# Side-chain replacements in a minibinder against a GyrI-like protein

The target was a GyrI-like domain-containing protein from Actinomycetes.

Target sequence: MTSIRIIEGTEQPTAGIRERVRMDDLASFFSRAFHDTLEALQEQGVSASGAPFGKYYGTPTETVDVEAGYPIVTHFVPTRNVISGMLPAGRRLEATHVGPYKTIGSTYADAARLMSEANLAPAGLMWESYLSDPTTDPDPQHLLTRICWPVTKTATTSKHEDRR

Starting minibinder: VNVSFNSNFNFPDDDFVAVFVSLHFEDDDDDDDGDTAKATLTFVFIDKNGKPTVRQQTFRIDRDLLRNIFRR

Here is the predicted structure of the unmutated complex.
């Protein structure tokens, strides 16, 4: 069951790898980043406290500024290219998408509608948490994706303007 | 975005005030060889009125990549 809410989120410390990546290299980046981050955590006896995440900064072009890794609850000392980071606190729109990714567009459409109705705009980053593991449960109806968009207030436009 | 997921086809200063990209993973039931899985790349474009346009591409990935993403 897909749900969307505007919340005041709490900060979540993370460990991960951040790179500017070409779109066609994104899957291999995620694989390498998750593997290398988990290895670094294990070397320090730090446990991932939840699902893997992908965090996107700014506006995509032929490349994306992306960070991939794991949430943590204990301190982690950056090592090699694995850095400490966070999923920031503050006002955000949070959605849990249930089901196949063919339908995720309706979740984004609902999110955009809610932001517009609340006079909010994206703050220039977002992240997703992959709550389900398709290698253990391949049923697309059971896929779960958490999506988070930090938001800011939009400036009030002319009250009498119609759609353009 | 056709064959390539090239985000500059909708220039950022025209009808869109935000662009999101995300990548999602499935284990594909239709894979005869068992060597590949499916990834879905999603673009969401939001115009100045808050109206979204969604574009998606799917492509094959090595199943070993999927295992690395979801290891515990």
């Amino acid at each position: 069951m897909t749900s969307i809410r505007i919340i005041e989120g709490t900060e979540q410390p993370t460990a991960g790898i951040r790179e500017r990546v070409r779109m066609d290299d994104l899957a291999s980046f995620f694989s390498r980043a998750f593997h290398d981050t988990l290895e670094a955590l294990q070397e320090q006896g730090v446990s991932a406290s939840g699902a893997p995440f992908g965090k996107y900064y700014g506006t995509p072009t032929e490349t994306v500024d992306v960070e991939a890794g794991y949430p943590i609850v204990t301190h982690f000392v950056p090592t090699r290219n694995v850095i400490s980071g966070m999923l920031p606190a503050g006002r955000r729109l949070e959605a849990t998408h249930v089901g196949p990714y063919k339908t995720i567009g309706s979740t984004y459409a609902d999110a955009a509608r809610l932001m517009s109705e609340a006079n909010l705009a994206p703050a220039g980053l977002m992240w997703e948490s992959y709550l389900s593991d398709p290698t253990t449960d391949p049923d697309p109806q059971h896929l779960l994706t958490r999506i988070c968009w930090p938001v800011t207030k939009t400036a009030t436009t002319s009250k009498h303007e119609d759609r353009r | 975005v056709n064959v390539s997921f090239n985000s500059n086809f909708n220039f950022p200063d025209d009808d869109f005030v935000a662009v999101f990209v995300s990548l999602h993973f499935e284990d594909d039931d239709d894979d005869d060889d068992g060597d590949t899985a499916k990834a879905t790349l999603t673009f969401v474009f939001i115009d100045k009125n808050g109206k979204p346009t969604v574009r998606q591409q799917t492509f094959r990935i090595d199943r070993d990549l999927l295992r690395n993403i979801f290891r515990r």

None of these binders was made or tested; all structures and binding effects are computed predictions.

## 1. D64E and L66Y

Giving the binder D to E at position 64 and L to Y at position 66 left predicted binding essentially unchanged. Neither acidic residue at helix position 64 held a steady contact. The tyrosine lay against target P134, whereas leucine had met T135, apparently an even exchange. The starting design remained the baseline.

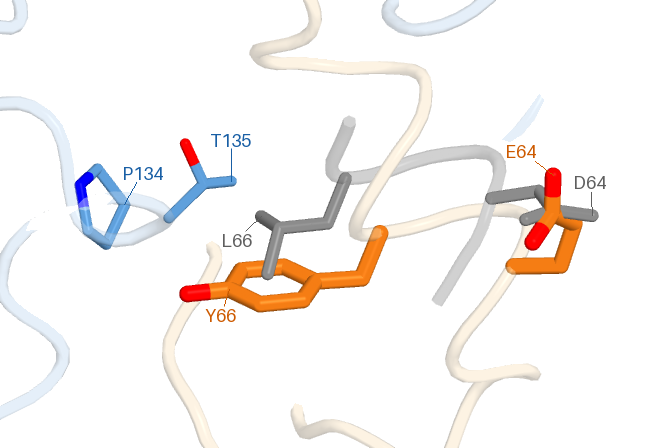
L66Y and D64E near target P134 and T135, with old side chains gray, new ones orange and target residues blue. Only one of the repeated predictions is pictured each time, with dashes for its possible hydrogen bonds; a bond that most other predictions lack is treated as absent in the text.

## 2. Q56M and N68Y

The next mutant carried Q to M at position 56 and N to Y at position 68, and its predicted binding was on par with the baseline. Methionine gave up a hydrogen bond to the backbone of target Y101 and rested on K102. Tyrosine traded a hydrogen bond with target S31 for packing against H35 and L38, and the binder shifted. The new packing may have offset the lost polar bonds. Neither replacement was kept.

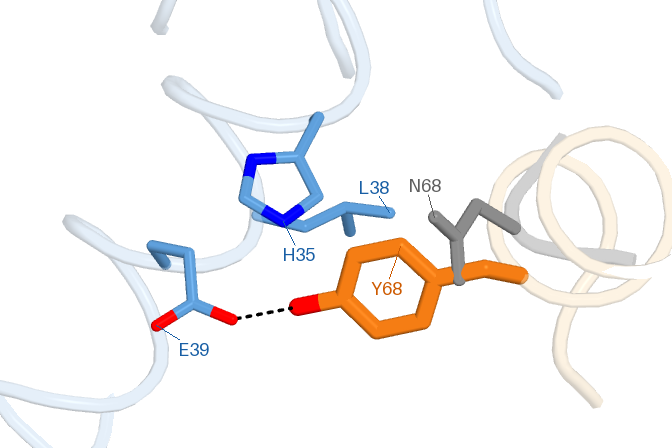
N68Y near target H35, L38 and E39, with the old binder laid onto the new pose.

## 3. V44W and F70Y

With V to W at position 44 and F to Y at position 70, computed affinity came out behind the baseline. No reliable pose emerged. Binder V44, on the second strand, had touched target Y108, while F70 in the helix had nestled among target P52, Y130, D133 and P134. Either tryptophan's bulk or tyrosine's hydroxyl could have been hard to accommodate.

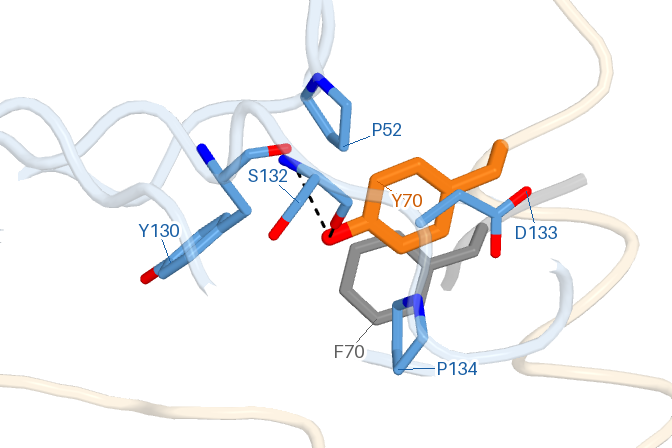
F70Y with target P52, Y130, S132, D133 and P134.

## 4. L23E and T40L

When L to E at position 23 was combined with T to L at position 40, predicted recognition of the target deteriorated sharply. The mutant could not be placed with confidence. Binder L23, on the first strand, had packed against target L26 and A27, with backbone hydrogen bonds to Y56 and Y130. Burying a charge in such nonpolar surroundings is costly, making glutamate the likelier cause, though the change at T40, beside target Y101, may have contributed.

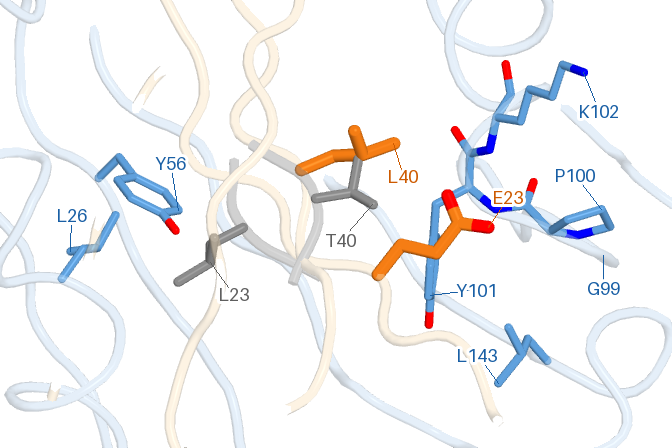
L23E and T40L laid onto the earlier pose, near target residues including L26, Y56 and Y101.

## 5. D64E and I69S

Introducing D to E at position 64 and I to S at position 69 brought a predicted loss of binding. Again the pose was uncertain. Binder I69 had covered F30, S31 and F34 on a target helix, a largely aromatic patch that small, polar serine would fill poorly. Since E64 had been tolerated in the first mutant, serine was probably responsible.

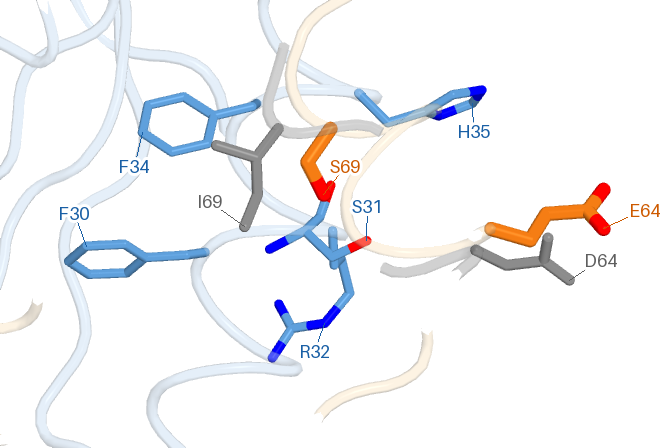
I69S and D64E laid onto the earlier pose, near target F30, S31, R32, F34 and H35.

## 6. A18R and N68Q

The mutant with A to R at position 18 and N to Q at position 68 was predicted to bind far more strongly than the baseline. On the first strand, alanine had reached only target P122; arginine also reached W149, and its long, flat-tipped side chain is well suited to lying on an aromatic ring. Glutamine lost the hydrogen bond to target S31 and merely grazed L38 and Y70.

The binder shifted, moving its L23 from target L26 and A27 onto F30 and Y130, with a backbone hydrogen bond to E128. The second mutant had shifted similarly without benefit, so arginine's reach was a plausible explanation, although neither replacement was tried alone. Both entered the new baseline.

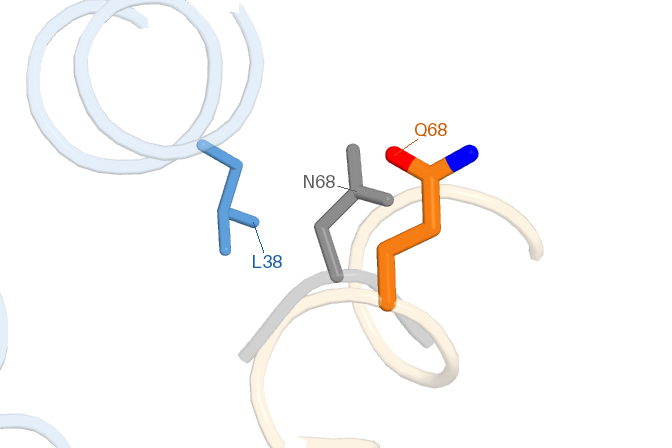
N68Q beside target L38, with the old binder laid onto the new pose.

## 7. E26D and F70K

Set against the new baseline, the modelled affinity with E to D at position 26 and F to K at position 70 fell far behind. No dependable pose was found. Binder E26 had leaned on target Y101, which the shorter aspartate might miss. F70 had filled the site formed by target P52, Y130 and S132 through P134, where flexible, charged lysine would be a poor substitute for a ring.

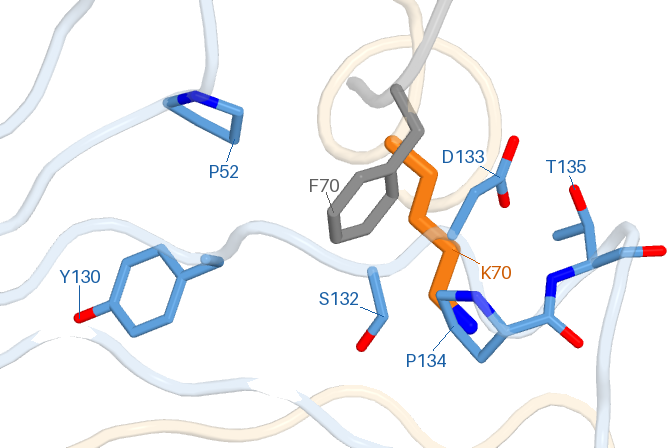
F70K laid onto the earlier pose, near target P52, Y130 and S132 through T135.

## 8. F20Y and Q68Y

Once F to Y at position 20 and Q to Y at position 68 were made, predicted recognition worsened. Binder Y20 kept phenylalanine's contacts with target Y108 and W149 and added M126, while Y68 settled against target H35 and L38. However, binder R18 left target W149 and binder L41 left A27. The larger side chains may have gained contacts at the expense of the overall fit.

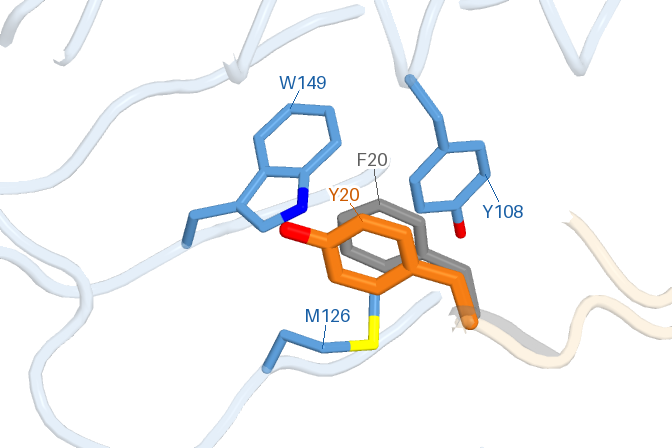
F20Y with target Y108, M126 and W149.

## 9. L23Y and F59W

Taking on L to Y at position 23 and F to W at position 59 caused a large predicted loss of binding. Binder Y23 still met target F30 and gained backbone hydrogen bonds, but lost its packing against Y130. W59, on the third strand, touched target A27 as phenylalanine had. Binder L41 came off target A27 and F30, and R18 off W149, suggesting that one or both larger rings wedged their neighbors away.

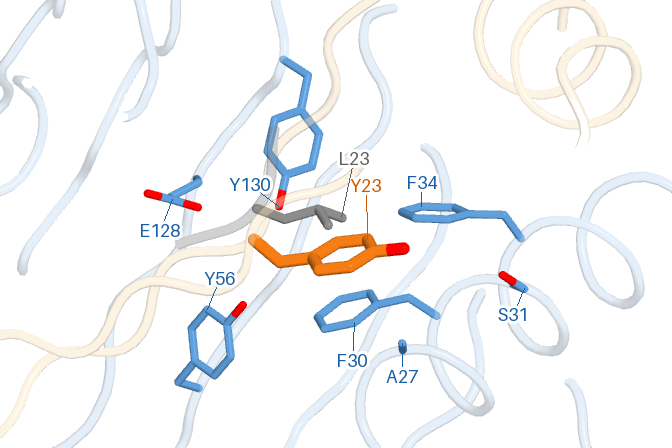
L23Y among target residues including F30, Y56, E128 and Y130.

## 10. F59Y and R72V

For the mutant bearing F to Y at position 59 and R to V at position 72, computed binding was much weaker than the baseline's. Binder Y59 stayed on target A27, and the terminal valine kept arginine's contact with target A48 while adding Y70. Binder V21 exchanged packing on target P60 for a backbone hydrogen bond to Y56. These modest differences did not explain so large a drop.

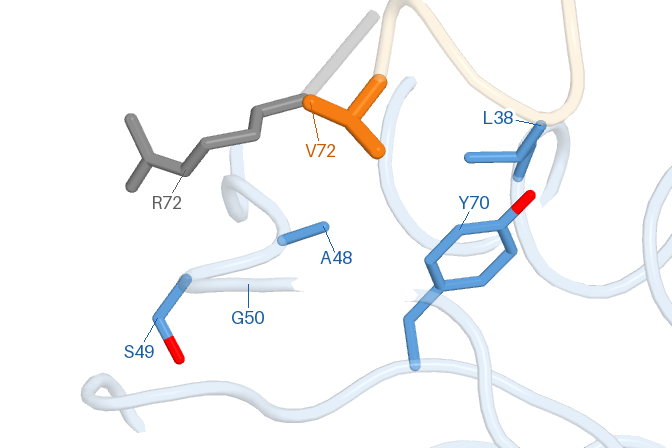
R72V near target L38, A48, S49, G50 and Y70.

## 11. T40I and V44I

The predicted affinity with T to I at position 40 and V to I at position 44 came out ahead of the baseline. Both second-strand positions kept their partners: target Y101 for position 40, and target G105 and Y108 for position 44. Isoleucine retains the branching that favors strands while adding nonpolar surface, so it may have filled these sites more snugly. That apparently outweighed losing binder K38's hydrogen bond to target Y101 and binder P52's contact with G105. The pair joined R18 and Q68 in the baseline.

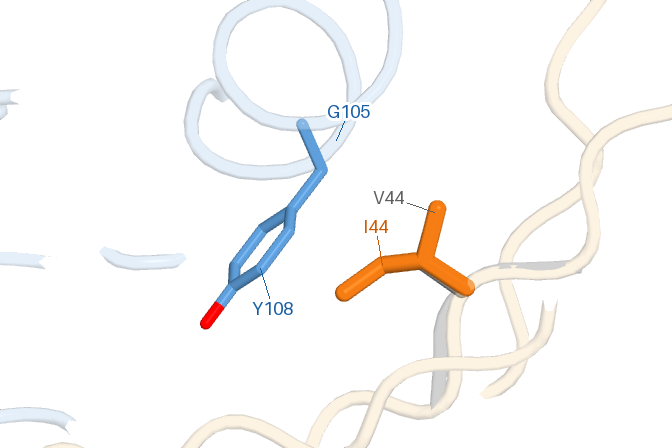
V44I against target G105 and Y108.

## 12. S4R and V19A

With S to R at position 4 and V to A at position 19, modelled recognition declined steeply. Binder position 4, in a loop, only brushed the target, at E62 before and D24 after. Binder V19 had spanned target T59 and P60, whereas alanine reached only P60, and binder L41 also lost target A27. Trimming the valine seemed the likelier cause.

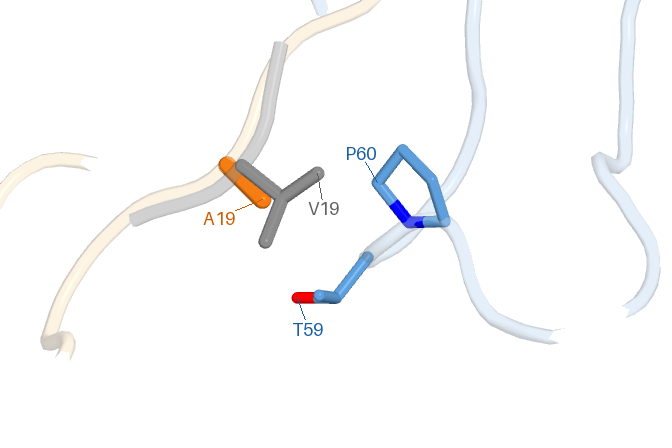
V19A beside target T59 and P60.

## 13. F5L and L23A

Replacing F to L at position 5 together with L to A at position 23 greatly reduced predicted binding. Binder F5 had rested on target T61 and E62, but leucine found no steady partner. A23 retained target F30 and the backbone bond to E128 while losing Y130. Binder R18 and S22 also came away from target W149 and I104, respectively. Both replacements removed nonpolar surface, and either could have loosened the interface.

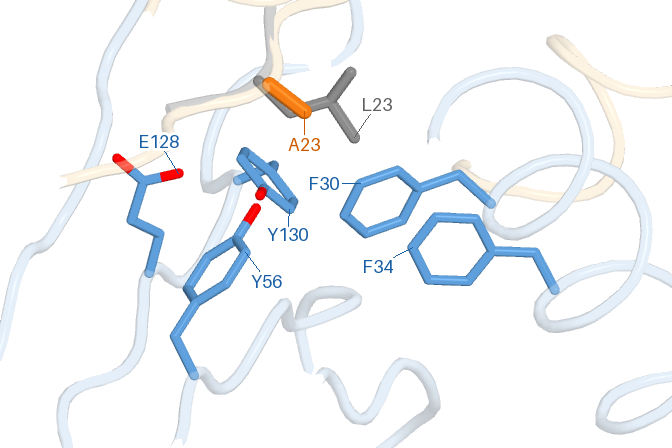
L23A with target F30, F34, Y56, E128 and Y130.

## 14. S4R and I46F

The mutant combining S to R at position 4 with I to F at position 46 was expected to bind more weakly than the baseline. Binder R4 made no lasting contact. F46, on the second strand, added target Y108 to isoleucine's contact with A109, but binder R18 lost target P122 and W149, and binder P52 lost A109. The ring may have propped this edge of the sheet away from the target.

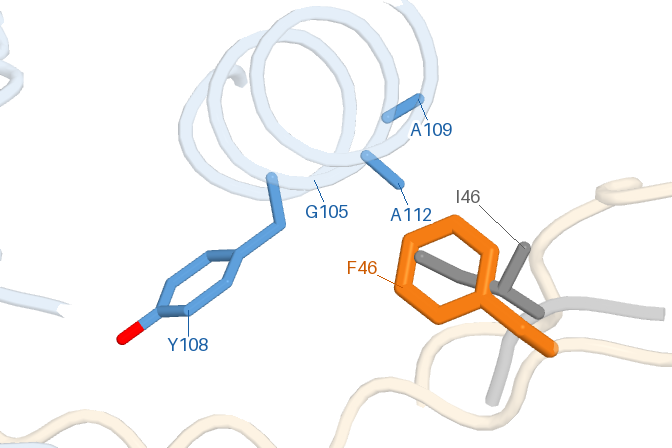
I46F near target G105, Y108, A109 and A112.

## 15. V3I and S4R

With V to I at position 3 and S to R at position 4, computed affinity came out about even with the baseline, which was retained. Binder I3 skimmed target P60 and T61, where valine had made no steady contact, and R4 skimmed E62 as serine had. Arginine's apparent harmlessness here pointed to A19 and F46 as the liabilities in the earlier R4 mutants.

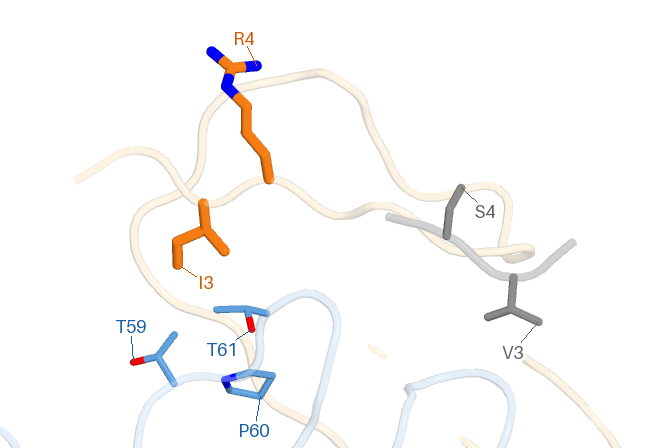
V3I and S4R near target T59, P60 and T61, with the old binder laid onto the new pose.

## 16. V19A and L23A

When V to A at position 19 accompanied L to A at position 23, predicted recognition deteriorated markedly. As before, binder A19 lost target T59 and A23 lost its packing against Y130. The binder shifted, and the backbone of A23 bonded to target Y56 and Y130 instead of E128. Binder R18, F20 and S22 left target W149, Y108 and I104, respectively. New contacts elsewhere apparently could not compensate for a thinner first strand.

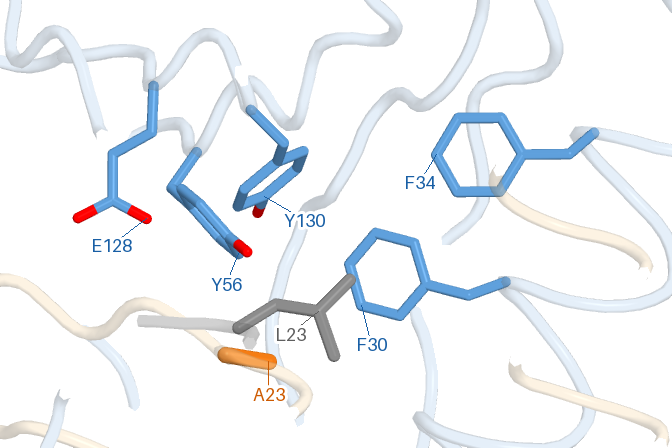
L23A among target F30, F34, Y56, E128 and Y130.

## 17. P52N and I69T

Adopting P to N at position 52 and I to T at position 69 produced a large predicted loss of binding. Binder P52 had sat on target A109, whereas asparagine barely reached G105. Binder I69 had packed against target F34 and P52, with a backbone bond to Y70; threonine held none of these. Together with the serine mutant, this suggested that position 69 needed nonpolar bulk, though asparagine may have shared the blame.

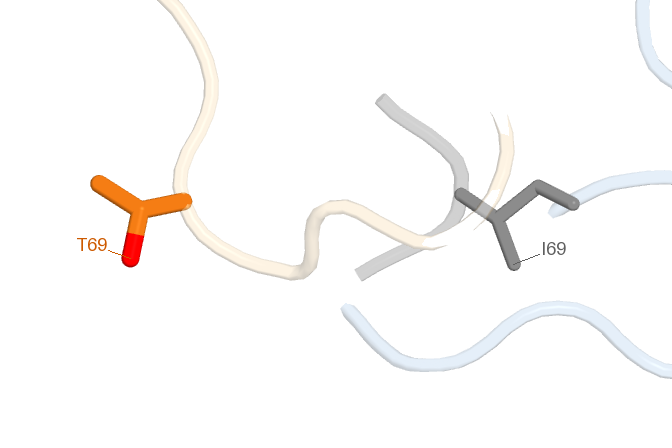
I69T, with the old binder laid onto the new pose.

## What the predictions favored

The best design was mutant 11, carrying A18R, T40I, V44I and N68Q. It had a confidently modelled interface and was predicted to bind far better than the start.

Final minibinder: VNVSFNSNFNFPDDDFVRVFVSLHFEDDDDDDDGDTAKAILTFIFIDKNGKPTVRQQTFRIDRDLLRQIFRR

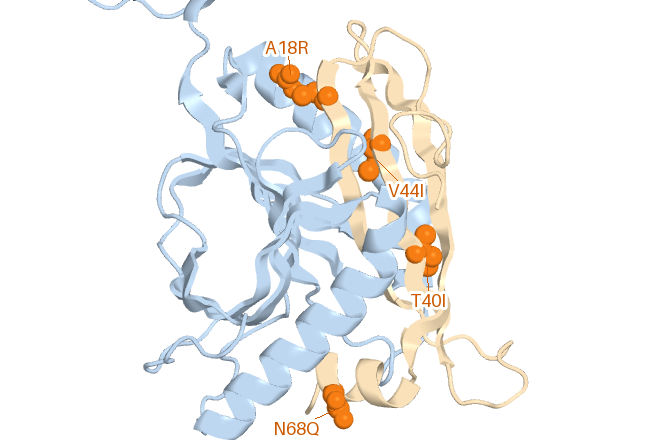
The final complex, with the target pale blue, the binder pale orange and the changed side chains as orange spheres.

The predictions favored a closely fitted, largely nonpolar face, although paired replacements left individual preferences as inferences. On the binder's first strand, this meant R18 reaching target P122 and W149, V19 covering T59 and P60, F20 meeting Y108 and W149, and L23 against F30 and Y130. Hydrogen bonds from binder S22 and the L23 backbone to target E128, and from binder H24 to target T145, complemented that packing.

On the second strand, branched aliphatic residues were favored: I40 against target Y101, I44 against G105 and Y108, and I46 against A109. In the helix, the predictions favored I69 beside target F34 and F70 in the site around target P52, Y130 and P134. Binder positions 3, 4, 64 and 66 appeared more forgiving.

The changes to avoid, by these predictions, were charges at binder positions 23 and 70, smaller side chains at 19, 23 and 69, and bulkier rings at 20, 23, 44, 46, 59 and 70. An extra local contact tended to be a poor bargain when binder R18 or L41 lost its hold on the target.